# Antibody mutations at the interface with Kbp

Target, the potassium binding protein Kbp from Pseudomonadota: MGLLSFIKGVGEKVFGSSEAQAAPADQLKKEAEKHGLDVSGVDVKVDGDKVTVTGKALSQEEAEKIILAMGNTMGVSQIDNQLAVTKEAEASNFYTVKKGDTLWKIAEHEYGAAHGKDYNKIFEANKPMLSHPDKIYPGQVLRIPRSPAPKPPRPEATTGGGARRPVRGDDN

Starting antibody Fv: VH: QVQLVQSGAEVKKPGASVKVSCKAFGYTFTGHLMHWVRQAPGQGLEWVGWIDPKDGDTRYAQKFQGRVTMTRDTSISTAYMELSRLRSDDTAVYYCARFVYIKGGLYLDYWGQGTMVTVSS VL: DIQMTQSPSSVSASVGDRVTIACQASQSEGDQVNWYQQRPGKAPQLLIYKASTLQSGVPSRFSGSGSGTDFTLTINSLQPEDFATYYCQQMVNFPKTFGGGTKLEIK

Folding the sequences together gives this model.
């Protein structure tokens, strides 16, 4: 469970959304379904630019993808993730894409300078919302799977979502 | 089996525009980015940009920003590159090439035959 | 922009020779450097991706090595069809950039 921040004026334009207002709940669920995500146990409440998501997801990965599929839509500034996850797993970090970023640069930043090649872990962790490794946008929030290698915690960033933690990439 | 077939050679005057086509065969057109690369006579390869055929999204090299427009028609599996306000140094062979991401590799596996664009007064 | 510097710019060699072409990136590219062959009047063709992985159908006399900033293409026992221009390329950073090319000519 947790609060995740998004850039309100950035993201997929869906029916009923604008820079000021999130799409209706049923359209946000359809956006997640468009990406093949299972929202059958998920309830969505929309209040202006803020979204509350409750119910159940099958896994931590599925829950995180559902939240990002909804949160990376036009008009969403915040999602309160209240999904219950049946199979416990380590939560990902979240990263807000900055101007000039590539997945390679993000992997270097999140996993360490020697780990640019681990950009493919980030790409795979955000499929199918990411269709190609080059196709990311400033303000987009990505899930960053934890690197298997231990790494000192970095200061958490509160603007654009969850904390960032570079970890080493030798476990999957 | 994968093949990219480009439109024929073009001769243009400075200030005009050119639109080059690239028809894709033998694969799911919307499943791969299409890159455009040019080569001036006797020179090396220069990346122009890419288009995502699925949704029409594009990324251009900064030097072409504002002069290049890439489009596609998914009903005929064809990508297009239009270059405006042509100058003599735009004289080049223009290639389309299919982008592949497989097992962490990023590369251009199939190239069109090239389209010669000549800009002269 | 990432500068990809190839050397030599040209090389003369005989059939049966071993040729080595170098490519240096202005910053680390990990293993994400590709090699293309371009025969006169033809489009480039992919030879090697991820520094050392041969594309399907490429003869085993071609090999690639390197990581970080220094990369090498090696052609063992040159054949007549190998006389072409060779380009290295980085694909990870924007804009995508190619080396200046190495022209391989028959001696």
């Amino acid at each position: 469970m947790g609060l995740l921040s998004f850039i309100k004026g950035v993201g997929e334009k869906v029916f009923g959304s604008s820079e000021a207002q999130a799409a209706p709940a049923d359209q946000l669920k359809k956006e997640a379904e468009k990406h093949g995500l299972d929202v059958s146990g998920v309830d969505v409440k929309v209040d202006g630019d803020k979204v509350t998501v409750t119910g159940k997801a099958l896994s931590q990965e599925e829950a995180e993808k559902i939240i990002l599929a909804m949160g990376n839509t036009m008009g969403v500034s915040q999602i309160d993730n209240q999904l219950a996850v049946t199979k416990e797993a380590e939560a990902s970090n979240f990263y807000t894409v900055k101007k000039g970023d590539t997945l390679w640069k993000i992997a270097e930043h999140e996993y360490g300078a020697a780990h640019g090649k681990d950009y493919n872990k980030i790409f795979e962790a955000n499929k199918p919302m990411l269709s190609h490794p080059d196709k990311i946008y400033p303000g987009q929030v990505l899930r960053i799977p934890r690197s298997p290698a231990p790494k000192p915690p970095r200061p958490e960033a509160t603007t654009g979502g969850g904390a960032r933690r570079p970890v080493r990439g030798d476990d999957n | 089996q994968v093949q990219l077939v480009q439109s024929g050679a073009e001769v243009k005057k400075p200030g005009a525009s050119v639109k080059v086509s690239c028809k894709a065969f033998g694969y799911t057109f919307t499943g791969h980015l299409m890159h455009w690369v040019r080569q001036a006579p006797g020179q090396g390869l220069e990346w122009v940009g890419w288009i995502d055929p699925k949704d029409g999204d594009t990324r251009y090299a900064q030097k072409f920003q504002g002069r290049v427009t890439m489009t596609r028609d998914t009903s005929i599996s064809t990508a297009y590159m239009e270059l405006s306000r042509l100058r003599s140094d735009d004289t080049a062979v223009y290639y389309c090439a299919r982008f592949v991401y497989i097992k962490g590799g990023l590369y251009l596996d199939y190239w069109g035959q090239g389209t010669m664009v000549t800009v002269s007064s | 922009d990432i500068q990809m510097t190839q050397s030599p710019s040209s090389v003369s060699a005989s059939v049966g020779d071993r040729v080595t072409i170098a490519c240096q990136a202005s910053q680390s590219e990990g293993d994400q450097v590709n090699w293309y062959q371009q025969r006169p009047g033809k489009a480039p063709q992919l030879l090697i991706y991820k520094a050392s992985t041969l594309q399907s159908g490429v003869p085993s006399r071609f090999s690639g090595s390197g990581s970080g900033t220094d990369f090498t293409l090696t052609i063992n026992s040159l054949q007549p069809e190998d006389f072409a221009t060779y380009y290295c390329q980085q694909m990870v950073n924007f804009p995508k950039t190619f080396g200046g090319g190495t022209k391989l000519e028959i001696k």

The site on Kbp combines helix and loop. The helices supply Trp104, Lys105, Tyr119, Asn120 and Phe123, a group rich in aromatic rings. The loops supply Thr102 and the stretch His132, Pro133, Asp134 and Lys135, which places opposite charges side by side.

Every structure and binding outcome described here is computed, not measured. Residues are numbered sequentially along each chain, without an antibody numbering scheme. Each mutant is built on and compared with the current lead, which at first is the starting Fv.

## The CDR-H1 and CDR-H2 side

What happens with heavy-chain p.Gly31Ala/p.Leu33Ala? Predicted affinity decreases sharply, and the current lead stays. Both positions lie in CDR-H1, where Gly31 only grazes target His132 and Leu33 packs against it. The mutant has no reliable predicted placement on Kbp. Alanine removes most of the leucine's packing surface, while replacing glycine restricts the backbone. Either could be responsible.

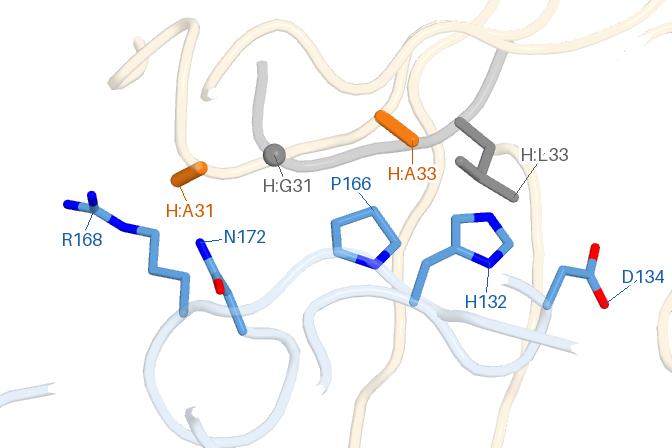
Heavy-chain p.Gly31Ala/p.Leu33Ala, with old side chains in gray, new ones in orange and target residues, including His132 and Asp134, in blue. Each close-up shows one of several predicted models, with close polar atoms joined by dashes; some don't hold up in repeat predictions, and the text doesn't count them.

How does heavy-chain p.Leu33Glu/light-chain p.Gly30Ala fare? By the model, this mutant is far less likely to bind, so it is dropped. In the current lead, heavy-chain Leu33 rests on target His132, and light-chain Gly30 in CDR-L1 brushes target Trp104. No dependable complex emerges for the mutant. A charged group may be costly where a hydrocarbon used to pack, although the light-chain mutation could also contribute.

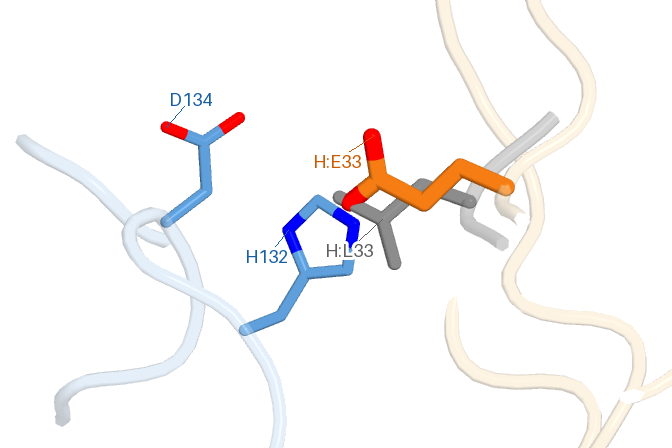
Heavy-chain p.Leu33Glu with target His132 and Asp134.

What does heavy-chain p.Trp50Asn do in CDR-H2? It brings a large decrease in predicted affinity and is not kept. Trp50 hydrogen-bonds to target Asp134 and lies against both Asp134 and Lys135. Asparagine can also donate a hydrogen bond, but it probably lacks the reach and broad surface to stand in for the indole ring. Its own contacts are unknown, because the model cannot place this mutant with confidence.

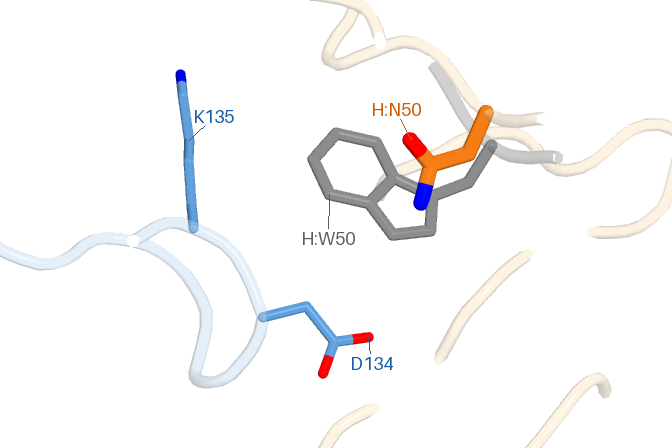
Heavy-chain p.Trp50Asn with target Asp134 and Lys135.

And heavy-chain p.Arg59Ile, further along CDR-H2? Predicted affinity increases, and this mutant becomes the current lead. Arg59 hydrogen-bonds to the backbone of target Ile136, whereas Ile59 only skims target Asp134. Meanwhile, heavy-chain Phe99 gains packing against target His132 and Asp134. The benefit may therefore be indirect: removing a long, positive side chain could let neighbouring residues settle against the target loop, outweighing the lost hydrogen bond.

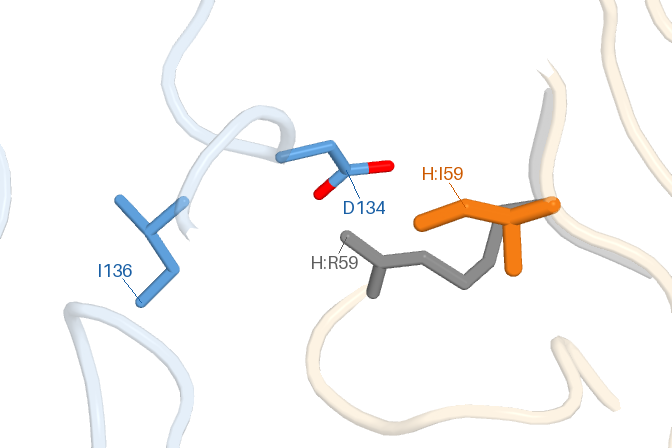
Heavy-chain p.Arg59Ile with target Asp134 and Ile136.

With heavy-chain Ile59 carried forward, what is the effect of heavy-chain p.Leu33His? The model rates binding as much less likely, and leucine stays. The packing of Leu33 on target His132 gives way to an uncertain complex. This mutation comes alone, so it shows that position 33 is sensitive in its own right. Histidine offers bulk but is flat and polar. A preference for leucine's nonpolar shape would fit this result and the alanine and glutamate mutants too.

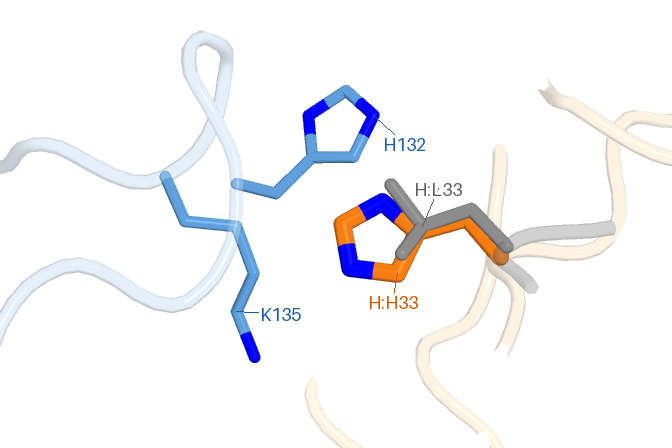
Heavy-chain p.Leu33His, laid onto the earlier design's pose, with target His132 and Lys135.

## Around target Asp134 and Lys135

What follows from light-chain p.Phe94Glu in CDR-L3? Predicted affinity decreases steeply, leaving the current lead in place. Phe94 sits against target Thr102 and Asp134, and the mutant yields no trustworthy bound structure. Glutamate removes the ring and would bring a negative charge close to Asp134, so lost packing and repulsion are both plausible causes.

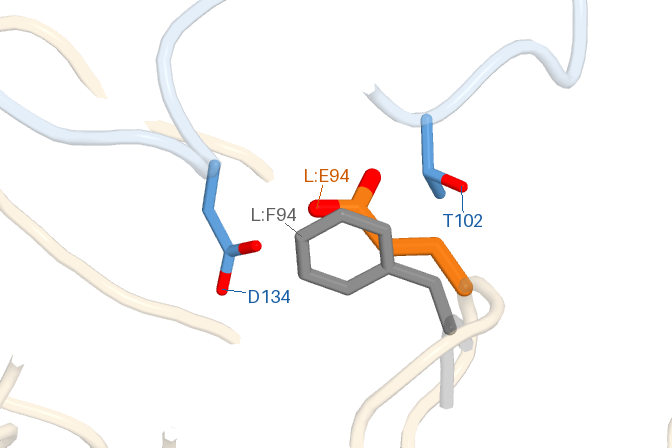
Light-chain p.Phe94Glu with target Thr102 and Asp134.

How does a different aromatic ring perform in heavy-chain p.Trp50Tyr? This mutant is far less likely to bind, by the model, and is set aside. Its placement is too uncertain to show what becomes of tryptophan's hydrogen bond to target Asp134 or its packing on Asp134 and Lys135. Together with the asparagine result, this suggests that the size and geometry of the indole matter, beyond simply having a ring or a hydrogen-bond donor.

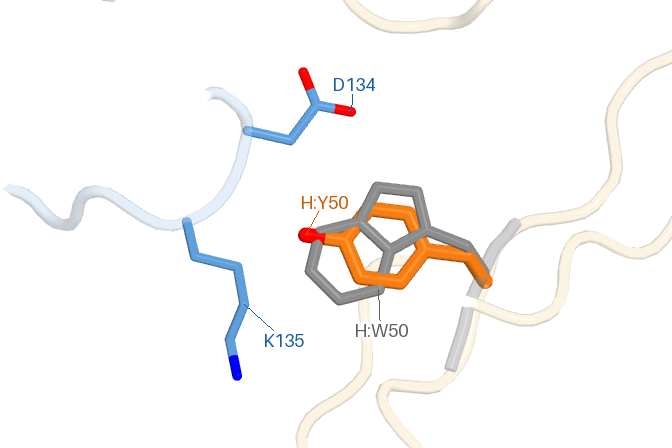
Heavy-chain p.Trp50Tyr, superimposed on the earlier design's pose, with target Asp134 and Lys135.

What about the combination heavy-chain p.Trp50Tyr/light-chain p.Gln32Leu? Predicted affinity decreases greatly, and neither mutation is kept. Here the contacts can be read. Heavy-chain Tyr50 hardly reaches target Asp134 and Lys135, the hydrogen bond is gone, and heavy-chain Phe99 also loses Asp134. Light-chain Leu32 packs against target Trp104 and Tyr119, where Gln32 packs only against Trp104. The tyrosine mutation causes a large predicted loss alone, so this pair says little about the leucine.

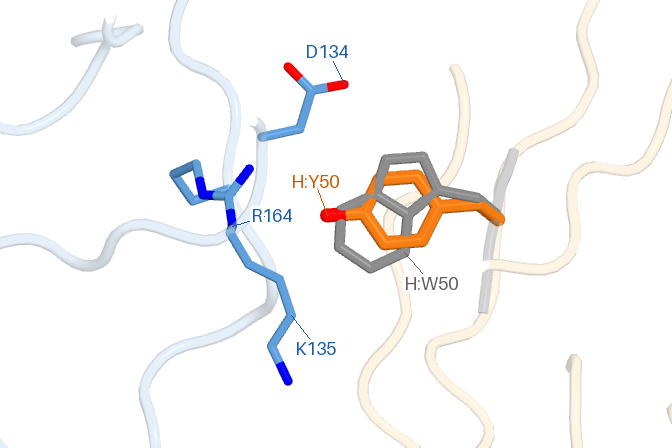
Heavy-chain p.Trp50Tyr, with the old binder laid onto the new pose, beside target Asp134, Lys135 and Arg164.

Where does heavy-chain p.Leu33Ser/p.Asp52Glu stand? It is much less likely to bind in the model, so the current lead holds. Leu33 normally meets target His132, while Asp52 in CDR-H2 packs against target Lys135 and forms a salt bridge with it. The mutant has no convincing bound arrangement. Serine gives up nonpolar surface, and glutamate keeps the charge but may carry it too far out. These effects cannot be separated here.

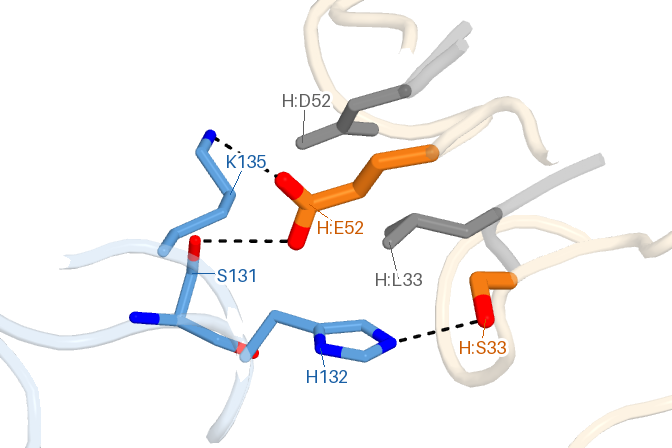
Heavy-chain p.Leu33Ser/p.Asp52Glu with target Ser131, His132 and Lys135.

## The CDR-H3 and CDR-L1 side

What comes of heavy-chain p.Phe99Arg/p.Tyr101Ile in CDR-H3? A large decrease in predicted affinity rules the pair out. In the current lead, Phe99 lies against target His132 and Asp134, and Tyr101 against target Tyr119, Phe123 and Pro133. The model cannot settle on a complex for the mutant. Replacing both rings may dismantle a surface that spans helix and loop, but neither mutation can be blamed individually.

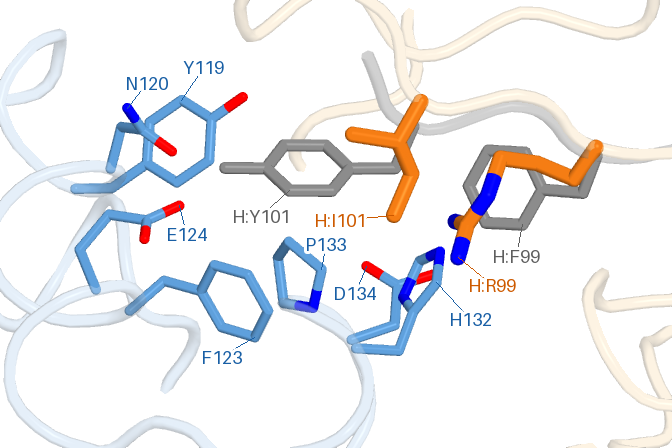
Heavy-chain p.Phe99Arg/p.Tyr101Ile, laid onto the earlier design's pose, with target residues including Tyr119, Phe123, His132, Pro133 and Asp134.

How does CDR-H3 respond to heavy-chain p.Gly104Thr? Predicted affinity decreases markedly, and glycine is retained. Both residues hydrogen-bond to target Tyr119 through their backbone. Threonine adds packing on target Tyr119 and Asn120, but heavy-chain Phe99 loses its contact with target His132. A branched side chain may strain or displace a loop that relies on glycine's flexibility, despite the added local contact.

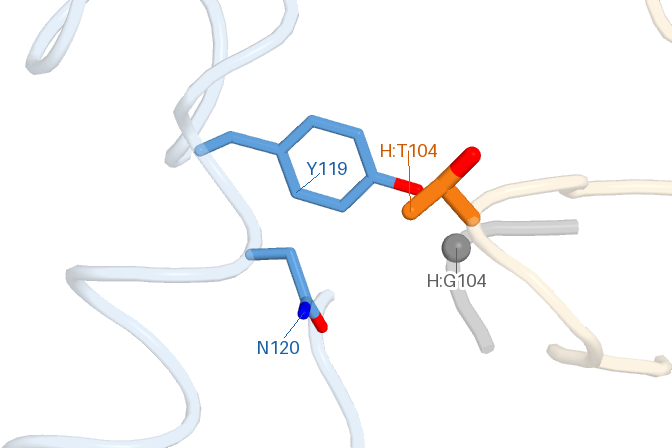
Heavy-chain p.Gly104Thr with target Tyr119 and Asn120.

What does the shorter amide of light-chain p.Gln32Asn do in CDR-L1? Predicted affinity is essentially unchanged, and the current lead keeps glutamine. Gln32 packs against target Trp104, while Asn32 makes only glancing contact with Trp104 and Tyr119. Light-chain Asn93 gains a hydrogen bond to target Thr102, and heavy-chain Phe99 loses its packing on target His132 and Asp134. The gains and losses may roughly cancel.

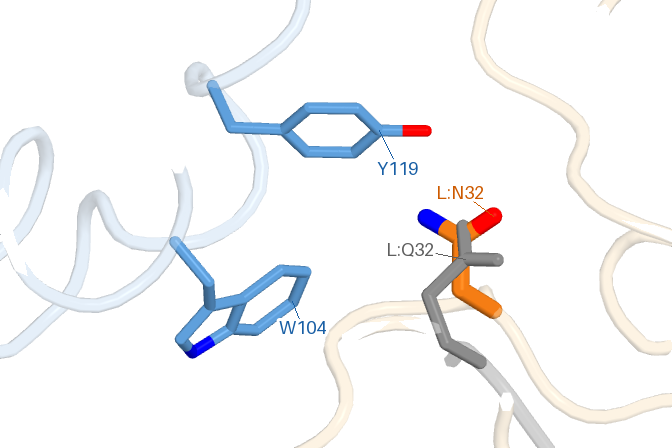
Light-chain p.Gln32Asn with target Trp104 and Tyr119.

What happens when heavy-chain p.Tyr101Phe removes a hydroxyl? By the model, binding becomes far less likely, so tyrosine stays. Phenylalanine preserves the packing on target Tyr119, Phe123 and Pro133 and adds Asn120, while heavy-chain Phe99 loses target Asp134. These small changes do not explain so large a drop. The hydroxyl may have a polar role, since Tyr101 hydrogen-bonds to target Glu124 in the starting Fv, but that bond is not seen in the current lead.

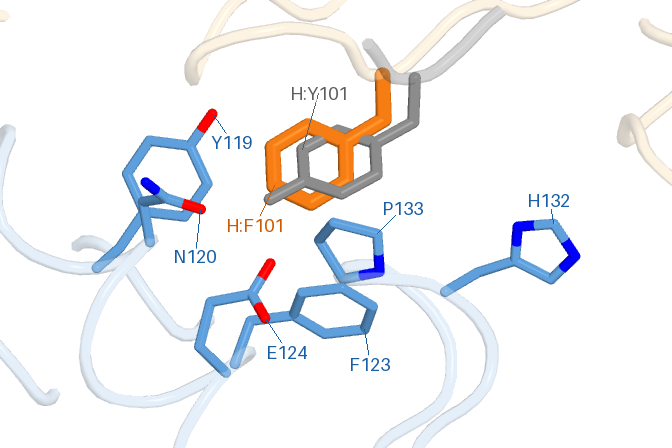
Heavy-chain p.Tyr101Phe with target residues including Tyr119, Asn120, Phe123, Glu124 and Pro133.

How does light-chain p.Glu29Ile in CDR-L1 compare? It increases predicted affinity and gives the new current lead. Old and new side chains alike scarcely touch target Trp104, so direct contact does not account for the gain. Instead, light-chain Asn93 picks up a hydrogen bond to target Thr102 and packing on target Lys105. Isoleucine may help organize CDR-L1 and the neighbouring CDR-L3.

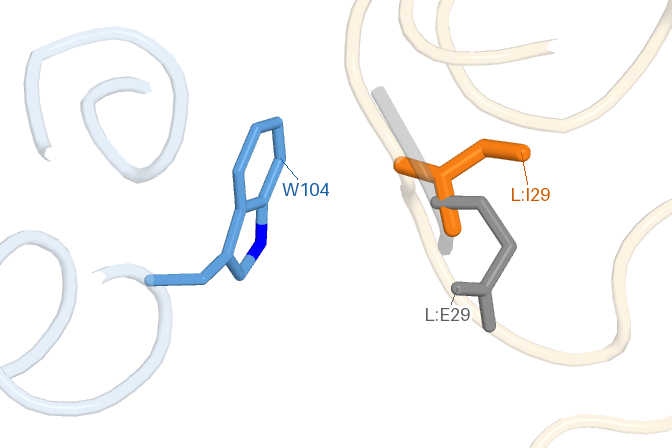
Light-chain p.Glu29Ile with target Trp104.

With both new isoleucines in place, what does heavy-chain p.Phe99Asp/p.Lys103Asp do? The model finds this mutant more likely to bind, and it becomes the current lead. Phe99 packs against target His132 and Asp134, whereas Asp99 keeps the His132 packing and adds a hydrogen bond to that residue. Heavy-chain position 103 has no consistent target contact as either lysine or aspartate.

The antibody also shifts on Kbp. Heavy-chain Tyr101 gains a hydrogen bond to target Asn120, light-chain Gln32 gains one to target Tyr119, and heavy-chain Leu106 trades packing on target Tyr119 for His132. A carboxylate is a plausible partner for histidine, but the changed loop charge or the shift could matter as much, so the credit belongs to the pair.

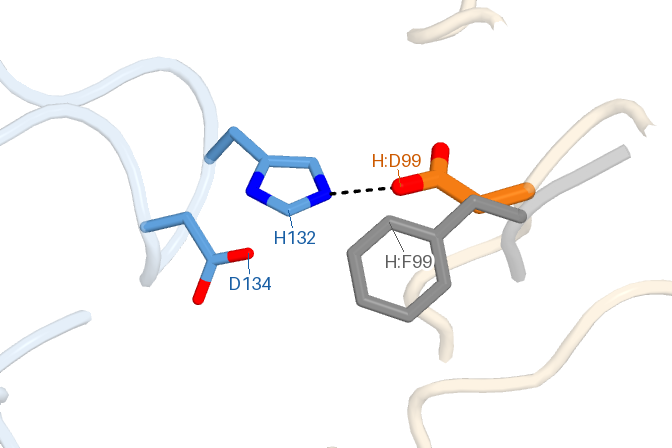
Heavy-chain p.Phe99Asp with target His132 and Asp134.

## The whole interface

The best design overall carries heavy-chain p.Arg59Ile/p.Phe99Asp/p.Lys103Asp and light-chain p.Glu29Ile. Its predicted affinity is far higher than that of the starting Fv, and its interface is modelled with confidence.

Its sequence: VH: QVQLVQSGAEVKKPGASVKVSCKAFGYTFTGHLMHWVRQAPGQGLEWVGWIDPKDGDTIYAQKFQGRVTMTRDTSISTAYMELSRLRSDDTAVYYCARDVYIDGGLYLDYWGQGTMVTVSS VL: DIQMTQSPSSVSASVGDRVTIACQASQSIGDQVNWYQQRPGKAPQLLIYKASTLQSGVPSRFSGSGSGTDFTLTINSLQPEDFATYYCQQMVNFPKTFGGGTKLEIK

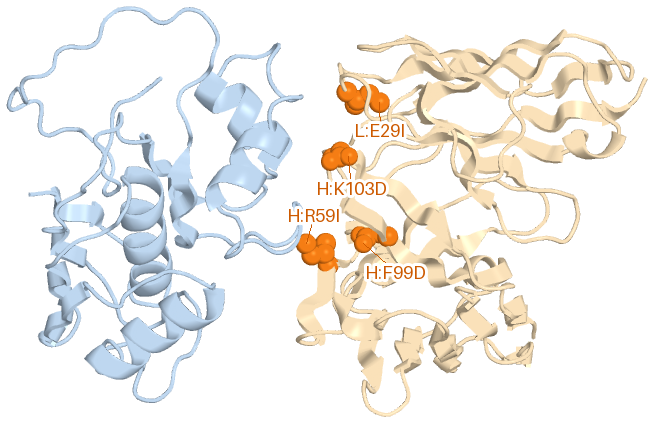
The whole final complex, with Kbp in pale blue, the antibody in pale orange and the side chains that differ from the start as orange spheres.

Along the target loop from His132 to Lys135, the predictions favor close-fitting packing supported by complementary charges. Target His132 is met by nonpolar heavy-chain Leu33 and Leu106 and by a hydrogen-bonding heavy-chain Asp99, which is favored in combination with Asp103. Target Asp134 takes the large rings of heavy-chain Trp50 and light-chain Phe94, plus a salt bridge from light-chain Lys96. Target Lys135 pairs with acidic heavy-chain Asp52, Asp55 and Asp57.

On the helical side, the predictions favor tyrosine, hydroxyl included, at heavy-chain 101 and glycine at heavy-chain 104. Light-chain Gln32 and Val92 cover target Trp104, with asparagine tolerated at 32, and light-chain Asn93 reaches target Thr102 and Lys105. At the margins, isoleucine is preferred to the original charged residues at heavy-chain 59 and light-chain 29.

The model argues against smaller or polar replacements for heavy-chain Leu33, smaller substitutes for heavy-chain Trp50, an acid at light-chain 94 and a branched side chain at heavy-chain 104. Even conservative aromatic swaps at heavy-chain 50 and 101 carry large predicted costs.